# Designing a minibinder against a Desulfuromonas SIS domain-containing protein

The target is an SIS domain-containing protein from Desulfuromonas.

Target sequence: MSDSKLFSLFQEHNQAMEQSLALSADMLDPLASALAESFAQGQRLFLLGSGTLAPVAAAIAQSFSYQLNMERPSLPAVSLEPSAGVASALVAAEDYSRVYSGPLQALAQPGDQLVIFDSTADPAVITAAQLAQDIGCAVTVFCTIDSAPWHDVAVSALAPIPETPAGRAAEVLLFLGHALCQMVESELFGM

Starting binder sequence: DDDDRLREFLRRLYREFMDMDDDEARAFIADLLDDGYDFDDDLRDLLDDFERAEDHSRRERRRVFFRALKALFGDDYEDFFRKRQRR

This is the structural model for those sequences.
Amino acid sequence: MSDSKLFSLFQEHNQAMEQSLALSADMLDPLASALAESFAQGQRLFLLGSGTLAPVAAAIAQSFSYQLNMERPSLPAVSLEPSAGVASALVAAEDYSRVYSGPLQALAQPGDQLVIFDSTADPAVITAAQLAQDIGCAVTVFCTIDSAPWHDVAVSALAPIPETPAGRAAEVLLFLGHALCQMVESELFGM
Amino acid sequence: DDDDRLREFLRRLYREFMDMDDDEARAFIADLLDDGYDFDDDLRDLLDDFERAEDHSRRERRRVFFRALKALFGDDYEDFFRKRQRR
């Protein structure tokens, strides 16, 4: 029973989760409070998932902007993933570095929040973080790879996620994003 | 227009409440409890606990404010969170 492939995968998931919580738990409460305050001030949350984490960022944005487990007012959250057409056009124009910073320039305002799930350290992601800070946004990064590229970027918070298979990292970040959403809901809607 | 005015009023009220010191915040909640609004038991307990506490975290103040807001304004409290119209 404990030797089944399914149980082995469950153990891998639990280990990745436990390690990630040990590294990031102290940051989650302050981040949830910062997000709650930002929403209370009428400001917006932007989510960015690089690489295979883009769907994770989109799911979490949806949890804020529609609902997760409770009926409540929509919170203004937007995922920055491009459409396939926009991404293709930017590659063709040799301008892919603007894939995230372009939308941020158009939409973000001082006091908005940017949360990044980074698996790539792609220059486009770094550029977006730098632009967000120049605008006056607070930037939080959950990094699933070597965080050294982020050390020269003065982000508001940086949380390493243990280097794990991409699927496990996605599971961890989906949980953390859902937890943040519920923690914000607790502060704003009394759950 | 009327929705924009309500939203601005509620956001101003939020900022004023969050900026109060603990004695002022307790007094504000005490006055709210004395005004005879028909709060449910869970909210009344929350407000009573807030009034008795020596100090309050910002998280606790947000929870109290928005629970009271929903009770006082019903569905209109949702206007607090609506995206700002283009100006």
């Amino acid at each position: 029973m404990s030797d089944s492939k399914l149980f082995s995968l469950f153990q891998e998931h639990n280990q990745a989760m436990e390690q990630s919580l040990a590294l990031s738990a102290d940051m989650l409460d302050p981040l949830a409070s910062a997000l709650a305050e930002s929403f209370a001030q009428g400001q917006r949350l932007f989510l960015l998932g690089s690489g295979t984490l883009a769907p994770v960022a989109a799911a979490i944005a949806q949890s804020f902007s529609y609902q997760l487990n409770m009926e409540r007012p929509s919170l203004p959250a937007v995922s920055l993933e491009p459409s396939a057409g926009v991404a293709s056009a930017l590659v063709a124009a040799e301008d892919y570095s603007r894939v995230y910073s372009g939308p941020l320039q158009a939409l973000a305002q001082p006091g908005d929040q940017l949360v990044i799930f980074d698996s790539t350290a792609d220059p486009a992601v770094i550029t977006a973080a730098q632009l967000a800070q120049d605008i006056g946004c607070a930037v939080t990064v959950f990094c699933t790879i070597d965080s050294a590229p982020w050390h020269d970027v003065a982000v508001s918070a940086l949380a390493p996620i243990p280097e794990t298979p991409a699927g496990r990292a996605a599971e961890v970040l989906l949980f953390l994003g859902h937890a943040l959403c519920q923690m914000v809901e607790s502060e704003l809607f009394g759950m | 227009d009327d929705d924009d005015r309500l939203r601005e009023f509620l956001r101003r009220l939020y900022r004023e409440f969050m900026d109060m010191d603990d004695d002022e915040a307790r007094a504000f909640i005490a006055d709210l409890l004395d005004d005879g609004y028909d709060f449910d038991d869970d909210l009344r307990d929350l407000l009573d606990d807030f009034e008795r506490a020596e100090d309050h975290s910002r998280r606790e103040r947000r929870r109290v404010f928005f629970r009271a807001l929903k009770a006082l304004f019903g569905d209109d409290y949702e206007d607090f969170f609506r995206k700002r119209q283009r100006r």

Every structure and every shift in binding described here comes from computation, not from measurement.

## 1. Y14R

Does Y14R strengthen or weaken the complex with the target? It is predicted to weaken it greatly. In the starting design, our incumbent, Y14 on helix 1 hydrogen-bonds to target E37 and rests against target A40. Arginine might seem a natural partner for glutamate, yet this candidate cannot be placed reliably, which suggests that charge is no substitute for tyrosine's fit.

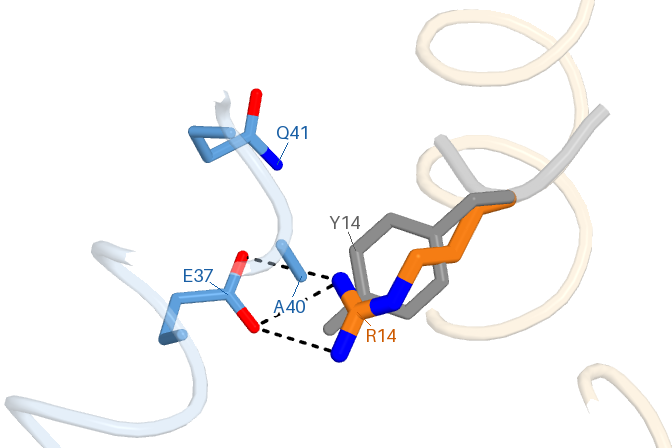
Y14R beside target E37, A40 and Q41, with the old side chain gray, the new one orange and target residues blue. Here and below, any dashes link polar atoms that lie close in one sampled model; a bond that most other predictions lack is treated as absent in the text.

## 2. K83H

A basic question: what does K83H do to affinity? It leaves predicted affinity about where it was. The binder's loop residue K83 sits near target R44, positive beside positive. Histidine removes that pairing and touches target Q43, R44 and P76, while binder F81 reaches target F39 and binder R84 forms a backbone hydrogen bond with target G42. These contacts do not explain the flat result, and the incumbent stays.

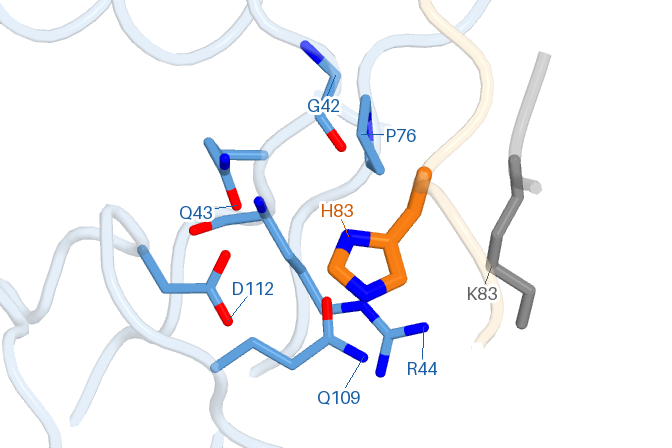
K83H with target G42, Q43, R44, P76, Q109 and D112.

## 3. Y14H+F66W+F81V

Suppose someone swaps in Y14H+F66W+F81V. Is that an upgrade for binding? No, it is a large predicted downgrade, with no dependable binding arrangement. Besides Y14, the binder gives up F66 on helix 4, which meets target A40 and L188, and F81 on helix 5, nestled among target P73, L75, L188 and F189. Tryptophan may crowd its site and valine may leave a gap, but we cannot apportion the blame.

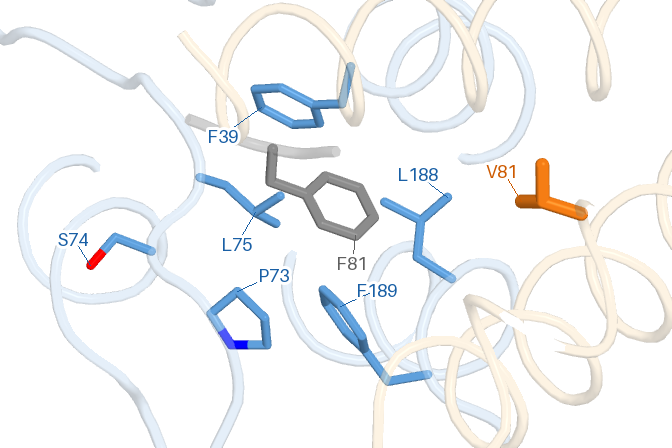
F81V laid onto the earlier design's pose, with target F39, P73, S74, L75, L188 and F189.

## 4. R62D

Does R62D improve recognition of the target? No, modelled recognition worsens sharply. Binder R62, on helix 4, lies against target A36 and forms salt bridges with target E37 and E187. Aspartate would bring a negative charge toward both acids, a likely reason this candidate finds no convincing placement.

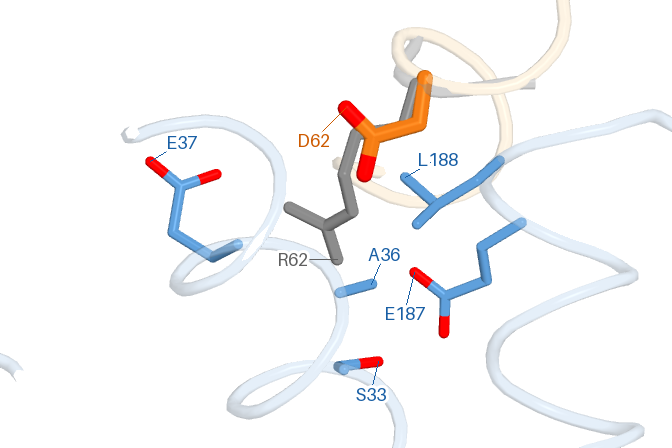
R62D laid onto the earlier pose, with target S33, A36, E37, E187 and L188.

## 5. R62Y

Is R62Y expected to increase affinity? No, a large decrease is expected, and the binder's position becomes uncertain. Tyrosine adds no negative charge but still forfeits both salt bridges, so avoiding repulsion is apparently not enough.

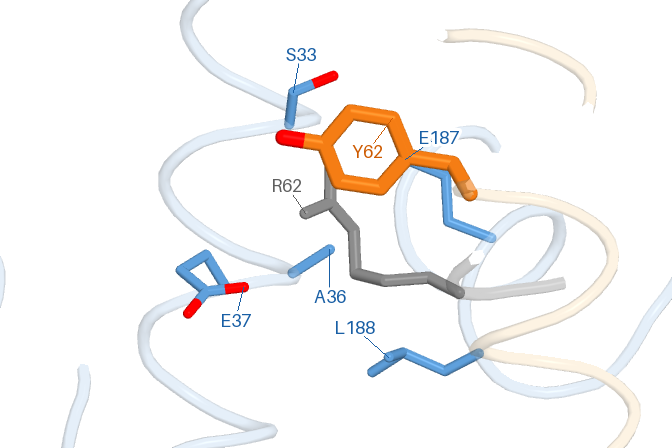
R62Y overlaid on the earlier pose, near target S33, A36, E37, E187 and L188.

## 6. F81Y

So if we introduce F81Y, does binding go down? Yes, predicted binding drops steeply, leaving no trustworthy complex. The substitution adds only a hydroxyl, but the ring's neighbors, target P73, L75, L188 and F189, are nonpolar. They probably offer it neither room nor a hydrogen-bond partner.

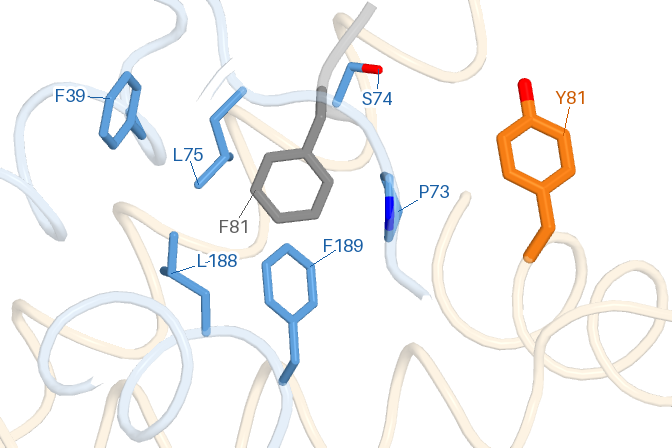
F81Y overlaid on the earlier pose, among target F39, P73, S74, L75, L188 and F189.

## 7. R59F

Does R59F strengthen or weaken the complex? It weakens the modelled complex severely, and no clear placement emerges. From helix 4, binder R59 forms salt bridges with target D29 and E187, and hydrogen-bonds to target S33 and the D29 backbone. Phenylalanine can make none of these bonds, so it seems ill suited to this acidic patch.

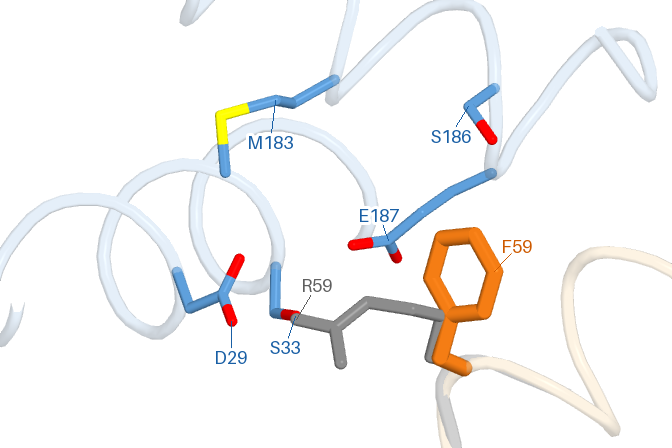
R59F laid onto the earlier pose, with target D29, S33, M183, S186 and E187.

## 8. R62K

What does R62K do to affinity? It greatly reduces predicted affinity, and the docking becomes unreliable. Lysine keeps the positive charge but lacks arginine's broad, flat guanidinium group. Taken with aspartate and tyrosine, this suggests that spanning target E37 and E187 takes arginine's shape as well as its charge.

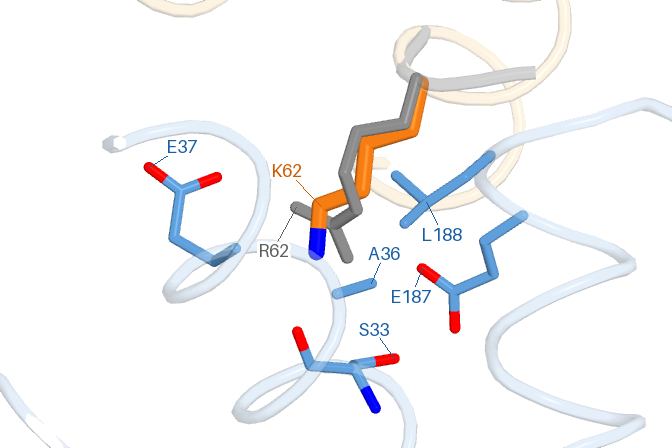
R62K set onto the earlier pose, beside target S33, A36, E37, E187 and L188.

## 9. R11D+F81Y+K83R

Suppose we swap in R11D+F81Y+K83R. Would that be an upgrade? No, it is a major computed downgrade, without a credible binding mode. Binder R11, on helix 1, only grazes target A40 and G42, and K83R keeps a positive charge at the position facing target R44. F81Y is very damaging alone and could account for the result, though the others may contribute.

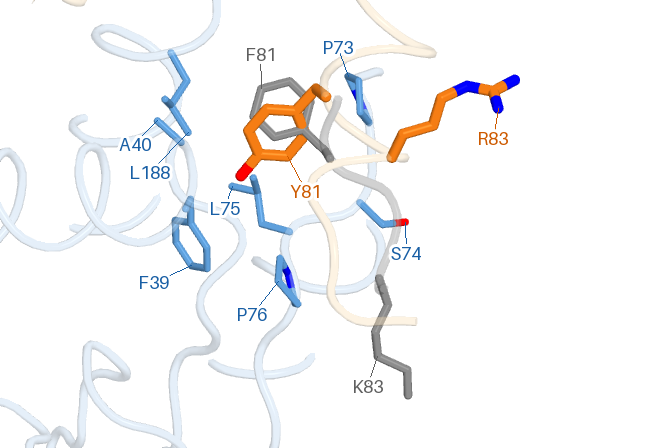
F81Y+K83R with target F39, A40, P73, S74, L75, P76 and L188.

## 10. Y14F

Does Y14F confer better recognition? No, predicted recognition is far worse, and the binder has no settled position. Phenylalanine retains the ring that meets target A40 but lacks the hydroxyl that bonds to target E37. That hydrogen bond therefore looks important.

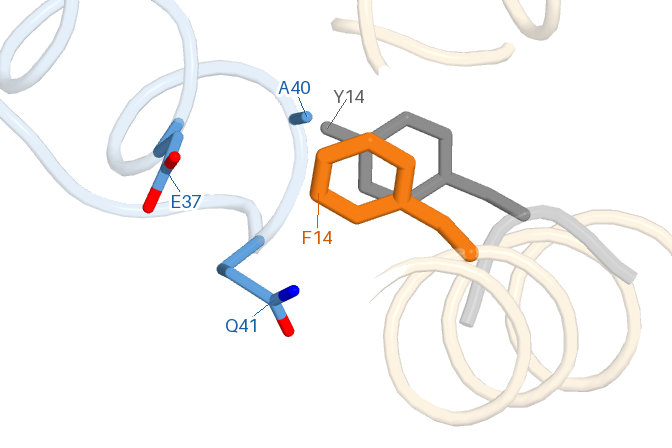
Y14F with target E37, A40 and Q41.

## 11. R67F

Should we expect R67F to increase affinity? No, little change is expected. Binder R67, on helix 4, touches target G190, and phenylalanine reaches target M191 as well. The extra nonpolar contact seems to bring little net benefit, so the starting design remains the incumbent.

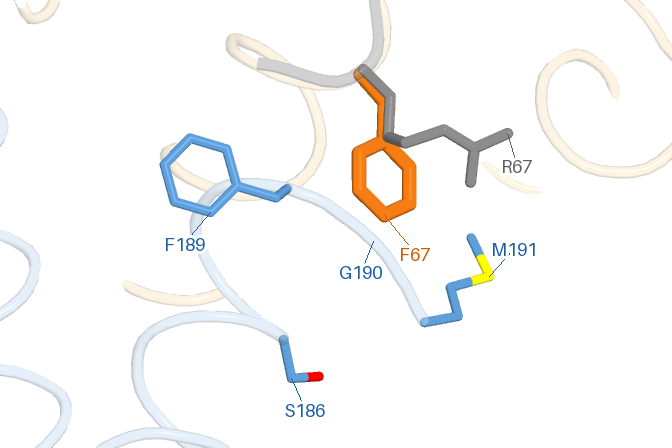
R67F with target S186, F189, G190 and M191.

## 12. L46F+R63Q+K83P

If we introduce L46F+R63Q+K83P, does binding go down? No, predicted binding goes up, and this candidate becomes the incumbent. Binder position 46, on helix 3, has no persistent target contact before or after. On helix 4, R63 hydrogen-bonds to target S186; Q63 bonds to that residue's backbone, stays against target E187 and adds G190. P83 removes the like charge near target R44 and leans against it and target P76.

Elsewhere, binder F81 and R84 gain the same contacts as with K83H. Binder R59 loses its bond to target S33, R62 its packing against target E37, and E78 its contact with target P73. Charge relief and proline's rigidity may help, but K83H relieves the charge without benefit, and no single substitution can take the credit.

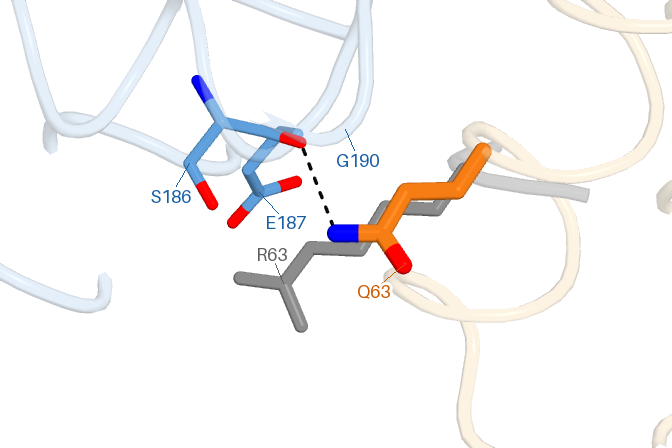
R63Q with target S186, E187 and G190.

## 13. R84T

Does R84T strengthen or weaken the complex? It strengthens the predicted complex and is carried forward. In the binder's loop, T84 keeps the backbone-to-backbone hydrogen bond with target G42 but loses arginine's bond to the backbone of target Q41. The contacts do not explain the gain; perhaps the short, branched side chain steadies the loop.

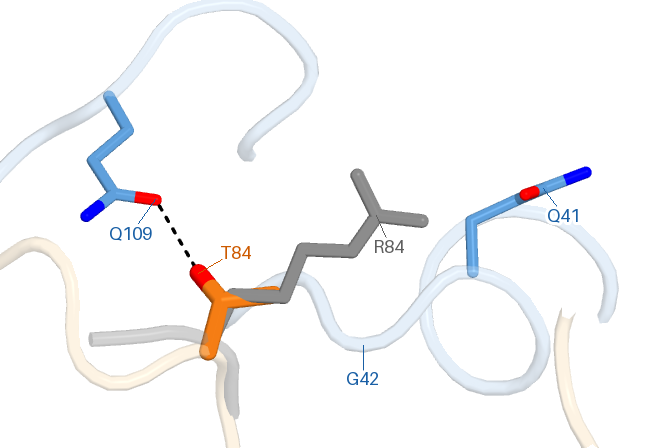
R84T with target Q41, G42 and Q109.

## 14. Y14H

What does Y14H alone do to affinity? It sharply reduces computed affinity relative to the incumbent. Y14 bonds to target E37 and lies against both E37 and A40, whereas histidine trades all this for a hydrogen bond to target Q41. New contacts from binder R11 to target Q41 and binder E78 to target P73 do not compensate. Every replacement tried points to a need for tyrosine's ring and hydroxyl together.

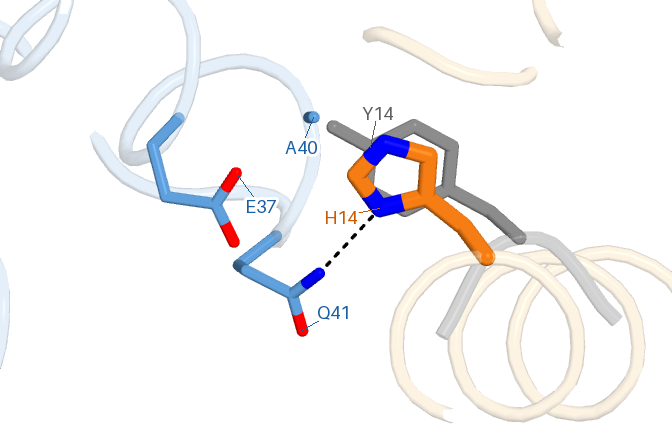
Y14H with target E37, A40 and Q41.

## 15. R15E

Suppose someone swaps in R15E. Is that an upgrade? No, it is a predicted downgrade. Binder R15, on helix 1, touches and hydrogen-bonds to target Q41. Glutamate keeps the contact but not the bond, plausibly because it cannot act as a donor. Although binder E78 regains target P73, the incumbent stays.

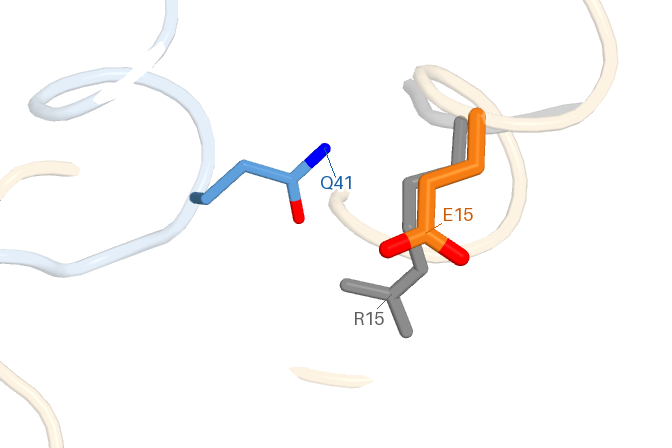
R15E with target Q41.

## 16. R67N

Does R67N improve recognition? Yes, modelled recognition improves, giving a new incumbent. Binder R67 by now only brushes target F189. Asparagine hydrogen-bonds to the backbone of target F189 and G190 and touches M191, while binder F46 gains target M191 and binder F66 gains target F189. A short amide seems well matched to this accessible backbone and may let its neighbors settle closer.

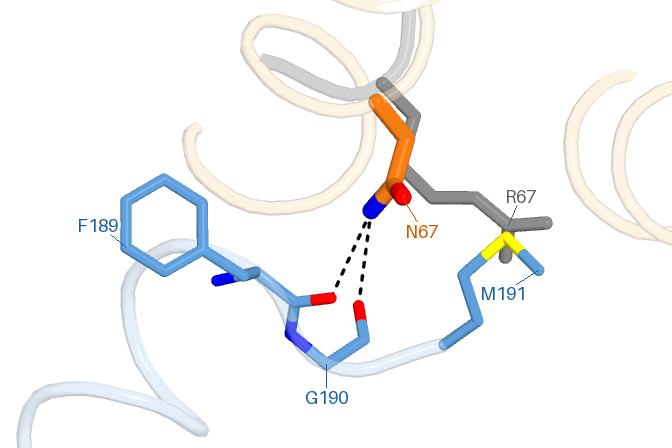
R67N with target F189, G190 and M191.

## 17. F46L

So if we introduce F46L, does binding go down? No, predicted binding holds about steady. The restored leucine touches target M191 as phenylalanine does, suggesting that either hydrophobic side chain serves. The incumbent keeps F46.

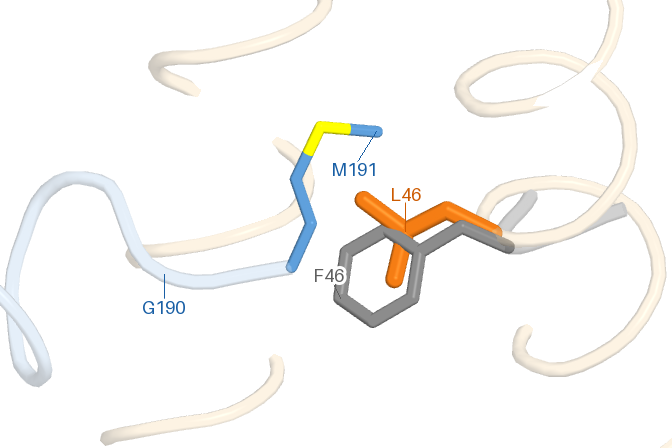
F46L with target G190 and M191.

## What this target wants from a binder

The best design overall carries L46F+R63Q+R67N+K83P+R84T. It is predicted to bind far better than the start, with a confidently modelled interface.

Final sequence: DDDDRLREFLRRLYREFMDMDDDEARAFIADLLDDGYDFDDDLRDFLDDFERAEDHSRRERRQVFFNALKALFGDDYEDFFRPTQRR

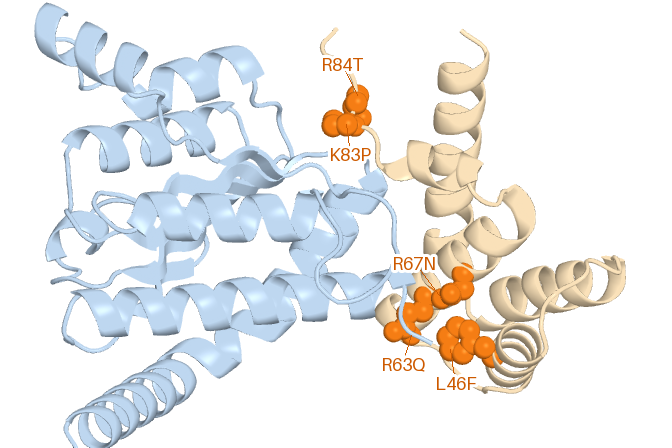
The whole final complex, with the target pale blue, the binder pale orange and side chains that differ from the start as orange spheres.

The predictions favor arginines at binder positions 59 and 62, facing target E187 and, for R62, E37, which also pairs with binder R58. They favor tyrosine at 14 for target E37 and a hydrogen-bond donor at 15 for target Q41. The target's nonpolar patch around L75, L188 and F189 suits phenylalanine at binder position 81, with F66 alongside.

Along the target's loops, they favor compact binder residues that bond to backbone, namely N67 and T84. Q63 and P83 fit too, though their support comes only from a combined change, and position 46 accepts leucine or phenylalanine. They argue against acids at binder positions 15 and 62, aromatics in place of R59 or R62, and trusting a substitution because it looks conservative: Y14F, R62K and F81Y each carry a large predicted cost.